User: The target is an HTH-type transcriptional regulator from the TACK group.

Target sequence: MQSQSSIEEGKNIKKPQKAGIFEENGVLYVNGDEYIIRVTSALANSTRLFILKYIKEHESDVGEIADLIKQSKANASAQIKKLEEAGLIRTTYKPGQRGVKKITVSNVKQIVINLE

Starting nanobody, numbered sequentially along the chain: EVQLVESGGGLVQPGGSLRLSCAASGVTYIIDVMGWFRQAPGKGREFVATHDRFRNGYRTNYADSVKGRFTISRDNAGNSVYLQMNSLRAEDTAVYYCLFMVDFNEDTDEYDAYWGQGTQVTVSS

Folding the sequences together gives this model.
Amino acid sequence: MQSQSSIEEGKNIKKPQKAGIFEENGVLYVNGDEYIIRVTSALANSTRLFILKYIKEHESDVGEIADLIKQSKANASAQIKKLEEAGLIRTTYKPGQRGVKKITVSNVKQIVINLE
Amino acid sequence: EVQLVESGGGLVQPGGSLRLSCAASGVTYIIDVMGWFRQAPGKGREFVATHDRFRNGYRTNYADSVKGRFTISRDNAGNSVYLQMNSLRAEDTAVYYCLFMVDFNEDTDEYDAYWGQGTQVTVSS
Repeated sequence: MQSQSSIEEGKNIKKPQKAGIFEENGVLYVNGDEYIIRVTSALANSTRLFILKYIKEHESDVGEIADLIKQSKANASAQIKKLEEAGLIRTTYKPGQRGVKKITVSNVKQIVINLE
Repeated sequence: EVQLVESGGGLVQPGGSLRLSCAASGVTYIIDVMGWFRQAPGKGREFVATHDRFRNGYRTNYADSVKGRFTISRDNAGNSVYLQMNSLRAEDTAVYYCLFMVDFNEDTDEYDAYWGQGTQVTVSS
């Protein structure tokens, strides 16, 4: 979980996989029913899948994504939010002329869903 | 009128720590995105960290250059944001600006923001 602090408990006995969404070296590990549903629901939309594939090659702001999908900036922002909540993309920020540009990026190459 | 006041800057040795604070006045609601940018001498402003309201909680974002060393947080009222800076390096020397993001401006394709006046952080032996 991006907004939650990670708690390391490196102990002797192999722990059950912690529920959540975890990214390591371009691999997204998805454990637990609610997180599996969140990730799969984010991908089960052709527009969001197209956005995800585009962002992997092109760091993009909301305006660029809106133009790409031929939708309003509000719609693009909503699609981006669903991808962010699934851990499939992340946000960074750059200074603009007067304000701030919100930039989406993705390093996710592979998704591993653990059903146990 | 929204006003942001930073504090906590100063002179510190490499490896040292500082805690920056930013308090907002004139705000009666929780700001969705609060954060920090910095500007080193002769360079442009660069992103440092944000603390975003996200779903039913908060999410943090960090520049790669500060991950693992800096921690952003906010108070429960959502009117103040903090930047705990550990393991400071000479390249962290900069004026640090607090920001509160406002609405998206469709004319500029940017988010409007309130900015503080800045607080100087100097990392030097």

All structures and binding effects here are computed predictions, not experimental findings.

The binder's F54 rests on target E85, and its E106 touches target K73 and forms a backbone hydrogen bond there. Does F54W+E106T retain less affinity than the starting baseline?

Reply: No, predicted affinity is about the same. W54 reaches target I7, E84 and E85 and hydrogen-bonds to E85, while T106 touches K73 without the hydrogen bond. Gain and loss may cancel.

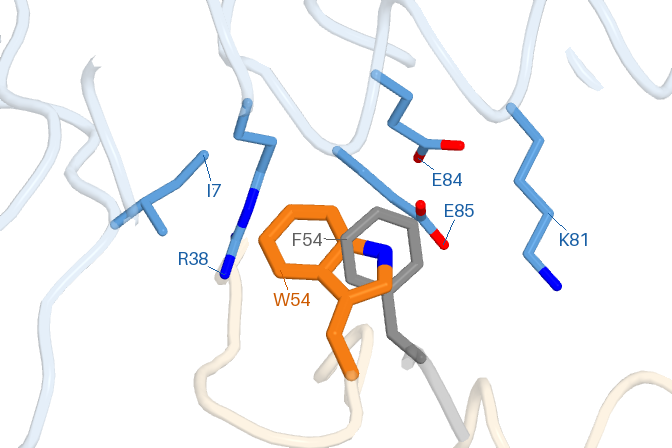
F54W, with the old side chain gray, the new one orange, and target I7, R38, K81, E84 and E85 blue. Only one of the repeated predictions is pictured each time, with dashes for its possible hydrogen bonds; the text goes by what most predictions agree on, which may be fewer bonds.

User: Binder M101 leans on target Y93, while D112 has no steady partner. Can I order M101A+D112P without worrying about losing binding?

Reply: Yes, binding is expected to hold steady. A101 grazes target V100, and P112 grazes target R98 and G99. Binder V33 now meets Y93, perhaps standing in for the methionine.

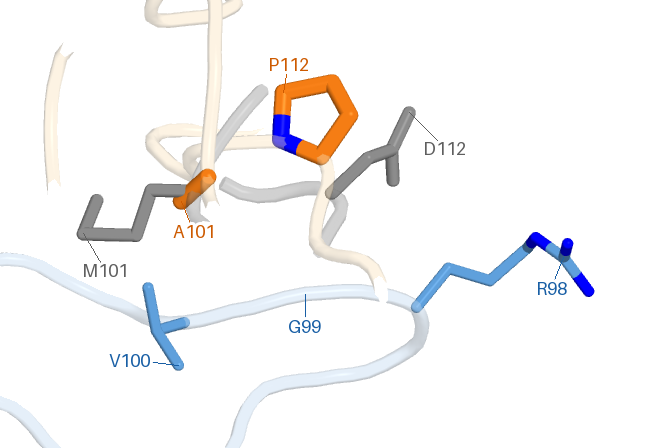
M101A+D112P near target R98, G99 and V100, with the old binder laid onto the new pose.

User: Binder E110 contacts target G96, Q97 and K101 and hydrogen-bonds to the backbone of Q97, R98 and G99. Does E110N bind more tightly than the baseline?

Reply: No, it is predicted to bind less tightly. The pose shifts, and N110 keeps only K101. The shorter, neutral asparagine probably cannot hold that loop's backbone, and the new contacts elsewhere apparently fail to compensate.

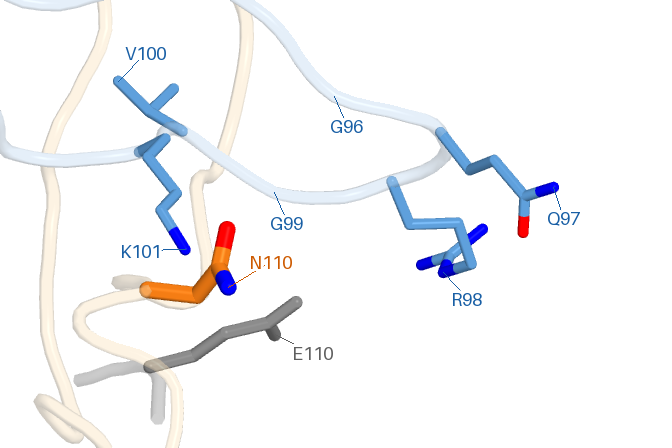
E110N beside target residues G96 through K101.

User: Binder R55 forms a salt bridge with target E85, and F104 lies against target K73. Does binding survive R55K+F104V intact?

Reply: No, modelled binding weakens. The mutant cannot be placed reliably on the target, so contacts offer no explanation, and neither substitution can be singled out.

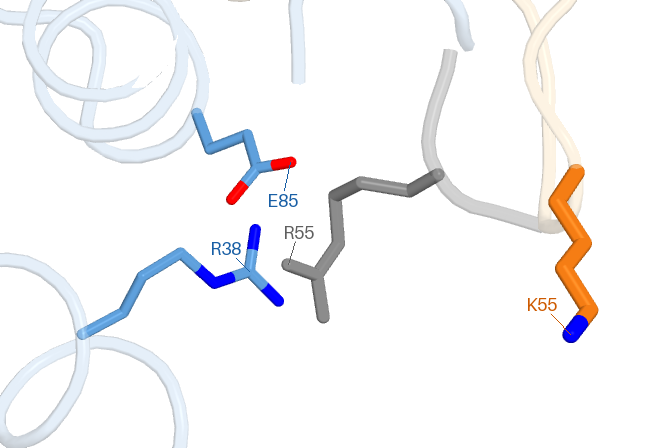
R55K near target R38 and E85, with the mutant laid onto the earlier design's pose.

User: R55D+M101A replaces binder residues that contact target E85 and Y93, respectively. Is it tolerated without loss of affinity?

Reply: Yes, predicted affinity is essentially unchanged. D55 puts a like charge near E85, and A101 brushes target V100. Binder V33, R59 and T108 gain contacts with target Y93, T91 and K101, respectively. Either these compensate or the salt bridge contributes little.

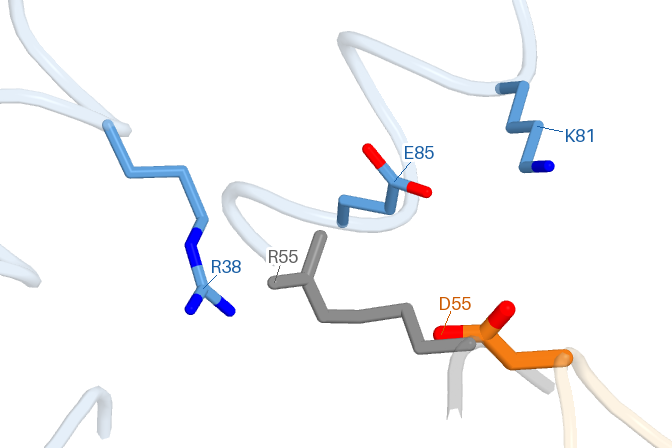
R55D near target R38, K81 and E85.

User: Binder F54 touches target E85, and D109 forms a salt bridge with target K73. Does F54W+D109A retain less affinity than the baseline?

Reply: No, it retains about the same in the predictions. W54 covers target E84 and E85, while A109 still touches K73. That salt bridge seems dispensable, unless the tryptophan masks its loss.

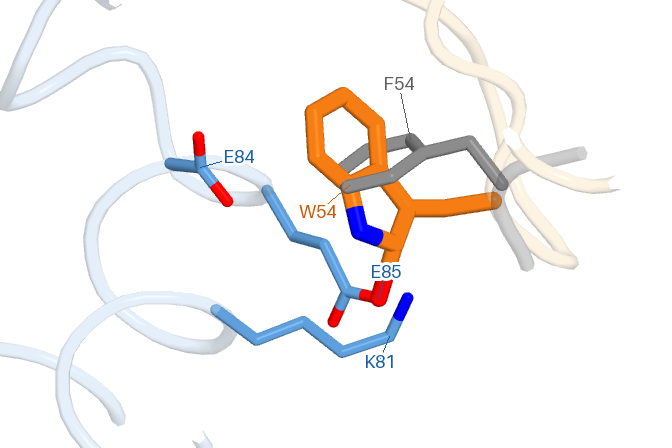
F54W beside target K81, E84 and E85.

User: D109N+E110M changes the binder's partners for target K73 and the G96–G99 loop. Can I order it without risking binding?

Reply: Yes, computed binding stays about level. In a shifted pose, M110 lies against target G99, V100 and K101 without the loop hydrogen bonds. N109 touches target D61 and forms a backbone-to-backbone hydrogen bond with target K102, which may offset losing the glutamate.

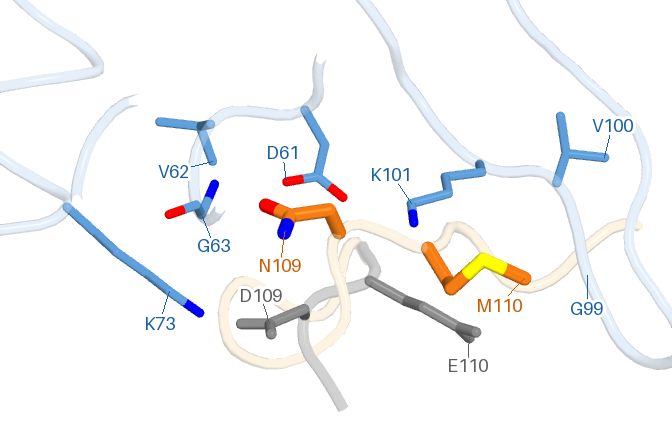
D109N+E110M among target D61, K73, G99, V100 and K101.

User: Binder Y58 has no stable contact, whereas E110 holds the target loop. Does Y58P+E110H bind more tightly than the baseline?

Reply: No, less tightly, according to the prediction. No dependable pose emerges. Uncompensated loss of the loop bonds is plausible, but proline could also distort CDR2.

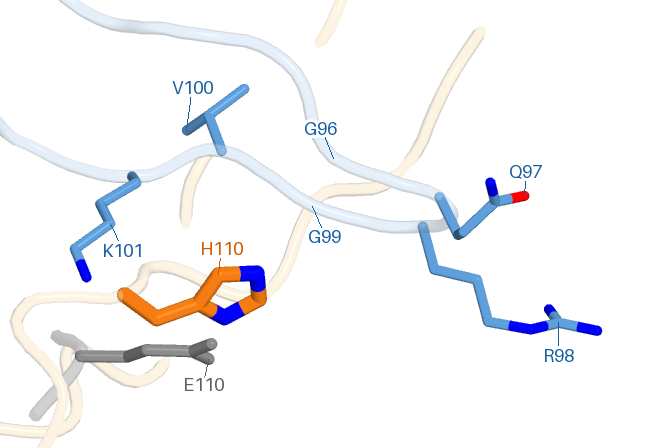
E110H with target residues G96 through K101.

User: Binder R55 pairs with target E85, and Y58 lacks a steady partner. Does binding survive R55N+Y58V intact?

Reply: Yes, it is predicted to stay about the same. Neither new residue makes a lasting contact, though binder N56 gains a backbone hydrogen bond with target R38. Again, the bridge to E85 looks unnecessary.

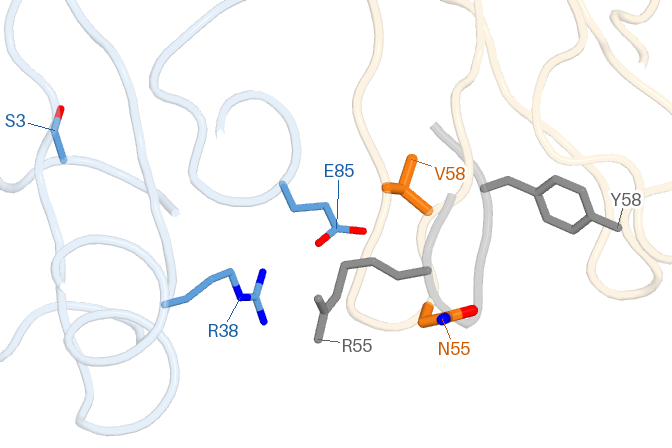
R55N+Y58V near target S3, R38 and E85.

User: Is D109S, which removes the binder's aspartate opposite target K73, tolerated without loss of affinity?

Reply: Yes, and predicted affinity even improves, making this mutant the baseline. S109 nestles against target D61 and K101 and pairs backbones with target K102. Binder D107 takes over the K73 salt bridge, F104 moves to K102, and N61 meets target T91. A small, neutral, polar residue probably fits beside acidic D61 better than aspartate does.

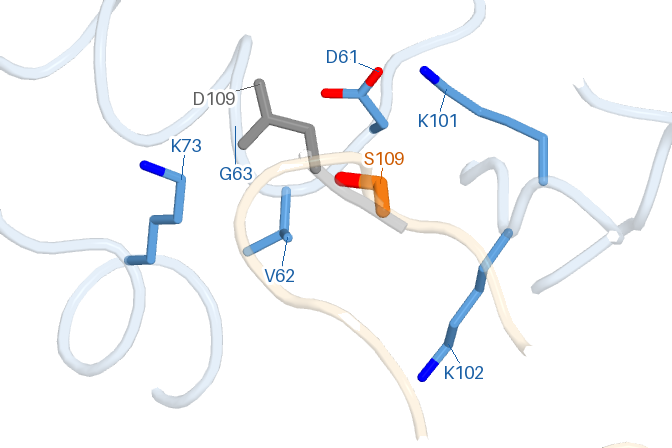
D109S among target D61, K73, K101 and K102.

User: Binder F104 now rests on target K102. Does F104H retain less affinity than this baseline?

Reply: Yes, far less is predicted. H104 only skims target Y93 and K102, and the binder's D107 salt bridge and T108 backbone bond to target K101 disappear. Phenylalanine's nonpolar ring may brace CDR3 against the lysine's hydrocarbon stem better than polar histidine can.

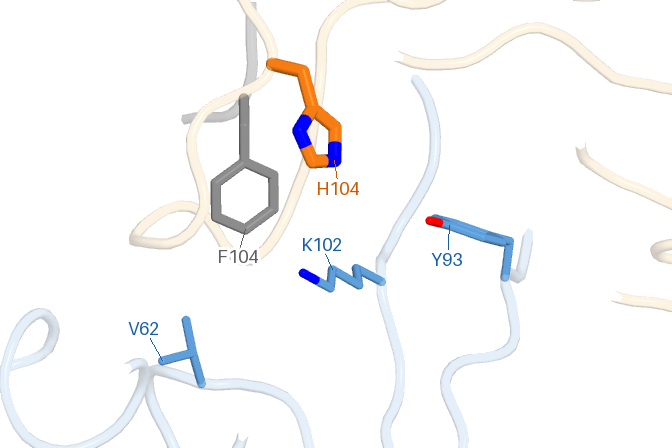
F104H near target V62, Y93 and K102.

User: Binder T50 sits against target Y93. Can I order T50D without worrying about losing binding?

Reply: No, binding is expected to drop sharply. D50 still touches Y93, but the pose shifts. Binder D52 loses its hydrogen bond to Y93 and approaches acidic target E84, which loses its salt bridge with binder R59. Burying another negative charge near D52 is the likely problem.

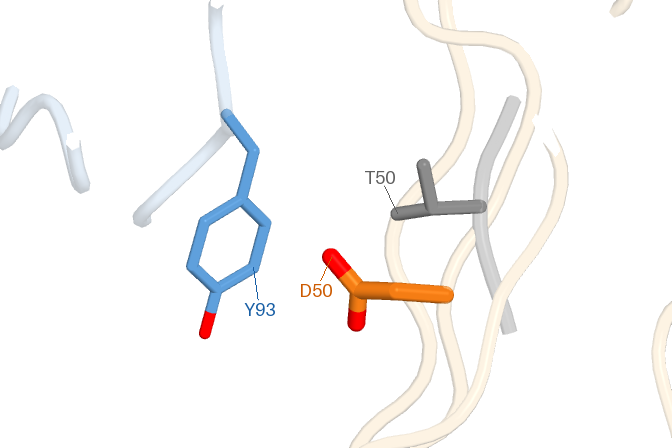
T50D beside target Y93.

User: Binder Y29 has no steady contact, while R55 lies against target E85 in a salt bridge. Does Y29S+R55G bind more tightly than the baseline?

Reply: Yes, it is predicted to bind more tightly, and both substitutions join D109S in the baseline. S29 has no regular partner, and G55 just brushes target K81. Binder F54 gains contact with K81, and F47 with target T92. Glycine may let CDR2 settle closer, although neither substitution is tested alone.

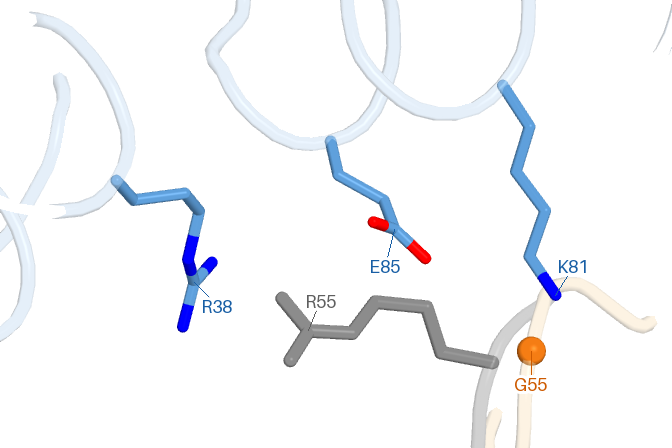
R55G near target R38, K81 and E85.

User: Binder F54 now covers target K81, E84 and E85, and E110 bonds to the target backbone at Q97, R98 and G99. Does binding survive F54W+E110Q intact?

Reply: No, computed binding weakens. W54 keeps only E85, and Q110 hydrogen-bonds only to G99 while touching target V100 and K101. Since F54W is tolerated in earlier pairs, the lost charge is the likelier cause, though tryptophan may fit this baseline less well.

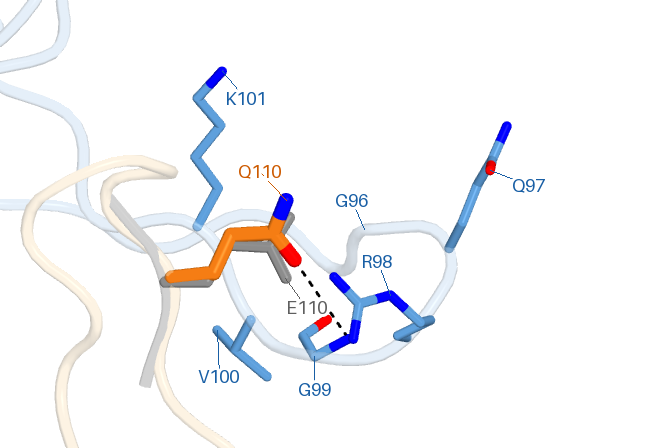
E110Q beside target residues G96 through K101.

User: Binder E106 only grazes target V62 and K73. Is E106P tolerated without loss of affinity?

Reply: Yes, modelled affinity is about unchanged, so the baseline stays. P106 rests on K73. The glutamate probably contributes little here, and the loop appears to accommodate proline's rigidity.

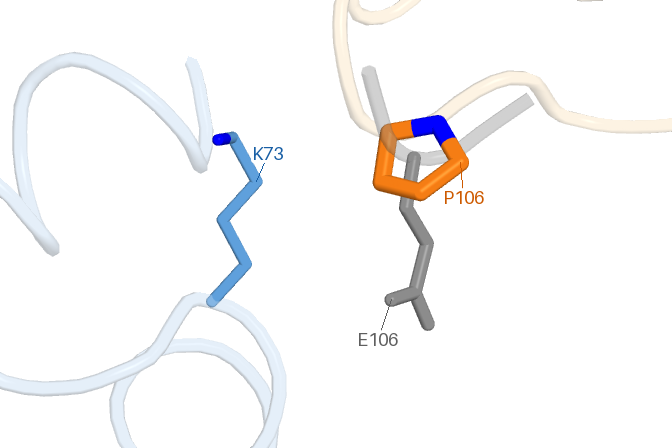
E106P next to target K73.

User: Binder V33 touches target Y93, and F54 spans target K81, E84 and E85. Does V33Y+F54N retain less affinity than the baseline?

Reply: Yes, predicted affinity is much lower. Y33 has no stable contact, while N54 hydrogen-bonds to K81 and E85. Binder F104, D107 and T108 lose their contacts with target K102, K73 and K101, respectively. Tyrosine may be too bulky beside Y93, or asparagine a poor replacement for a broad ring; the pair leaves this unresolved.

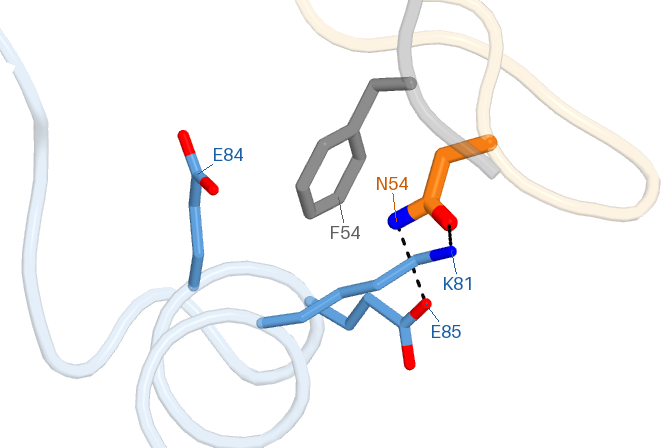
F54N beside target K81, E84 and E85.

User: Binder D52 hydrogen-bonds to target Y93. Can I order D52K without risking binding?

Reply: No, a large drop is predicted. K52 loses that bond and sits near target K102, while binder F54 leaves target K81 and E85. The missing hydrogen bond and repulsion between the lysines probably both matter.

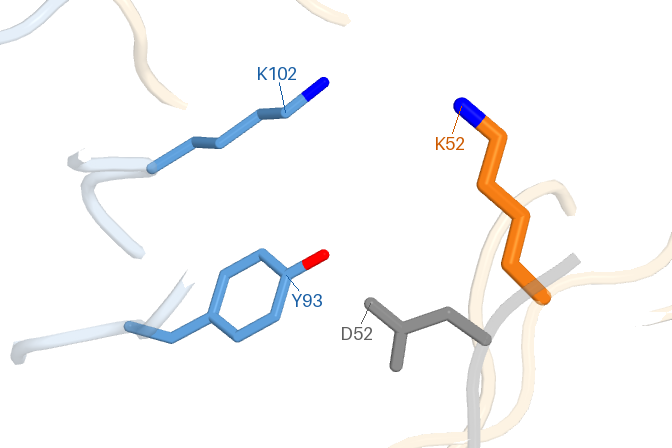
D52K near target Y93 and K102.

User: Which design comes out best, and what does this target want from a binder?

Reply: Y29S+R55G+D109S is predicted to bind far better than the start, with moderate confidence in its interface.

Final sequence: EVQLVESGGGLVQPGGSLRLSCAASGVTSIIDVMGWFRQAPGKGREFVATHDRFGNGYRTNYADSVKGRFTISRDNAGNSVYLQMNSLRAEDTAVYYCLFMVDFNEDTSEYDAYWGQGTQVTVSS

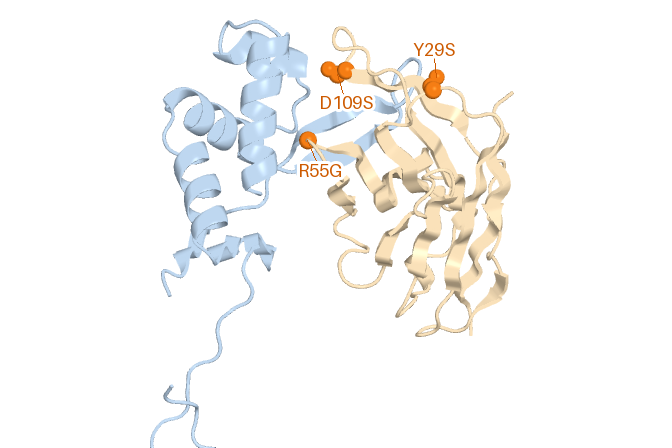
The final complex, with the target pale blue, the binder pale orange, and side chains that differ from the start as orange spheres.

The predictions favor surrounding target Y93 with uncharged, mostly hydrophobic binder residues (V33, F37, F47, T50, M101 and Y111), with D52 supplying a hydrogen bond. In CDR3, they favor a small, neutral S109, which together with Y111 pairs backbones with target K102 and V100. They also favor a nonpolar ring at 104 against K102, acidic D107 facing target K73, and glutamate at 110 to hold the target's Q97–G99 backbone.

Against the target helix bearing K81, E84 and E85, the favored binder has F54's aromatic ring and R59's salt bridge. Position 55 needs no charge, and glycine there is favored in combination with S29. Position 106 appears permissive.

The predictions argue against a negative charge at binder position 50, a positive one at 52, histidine at 104, the V33Y+F54N pair, and giving up E110's loop bonds without compensating contacts.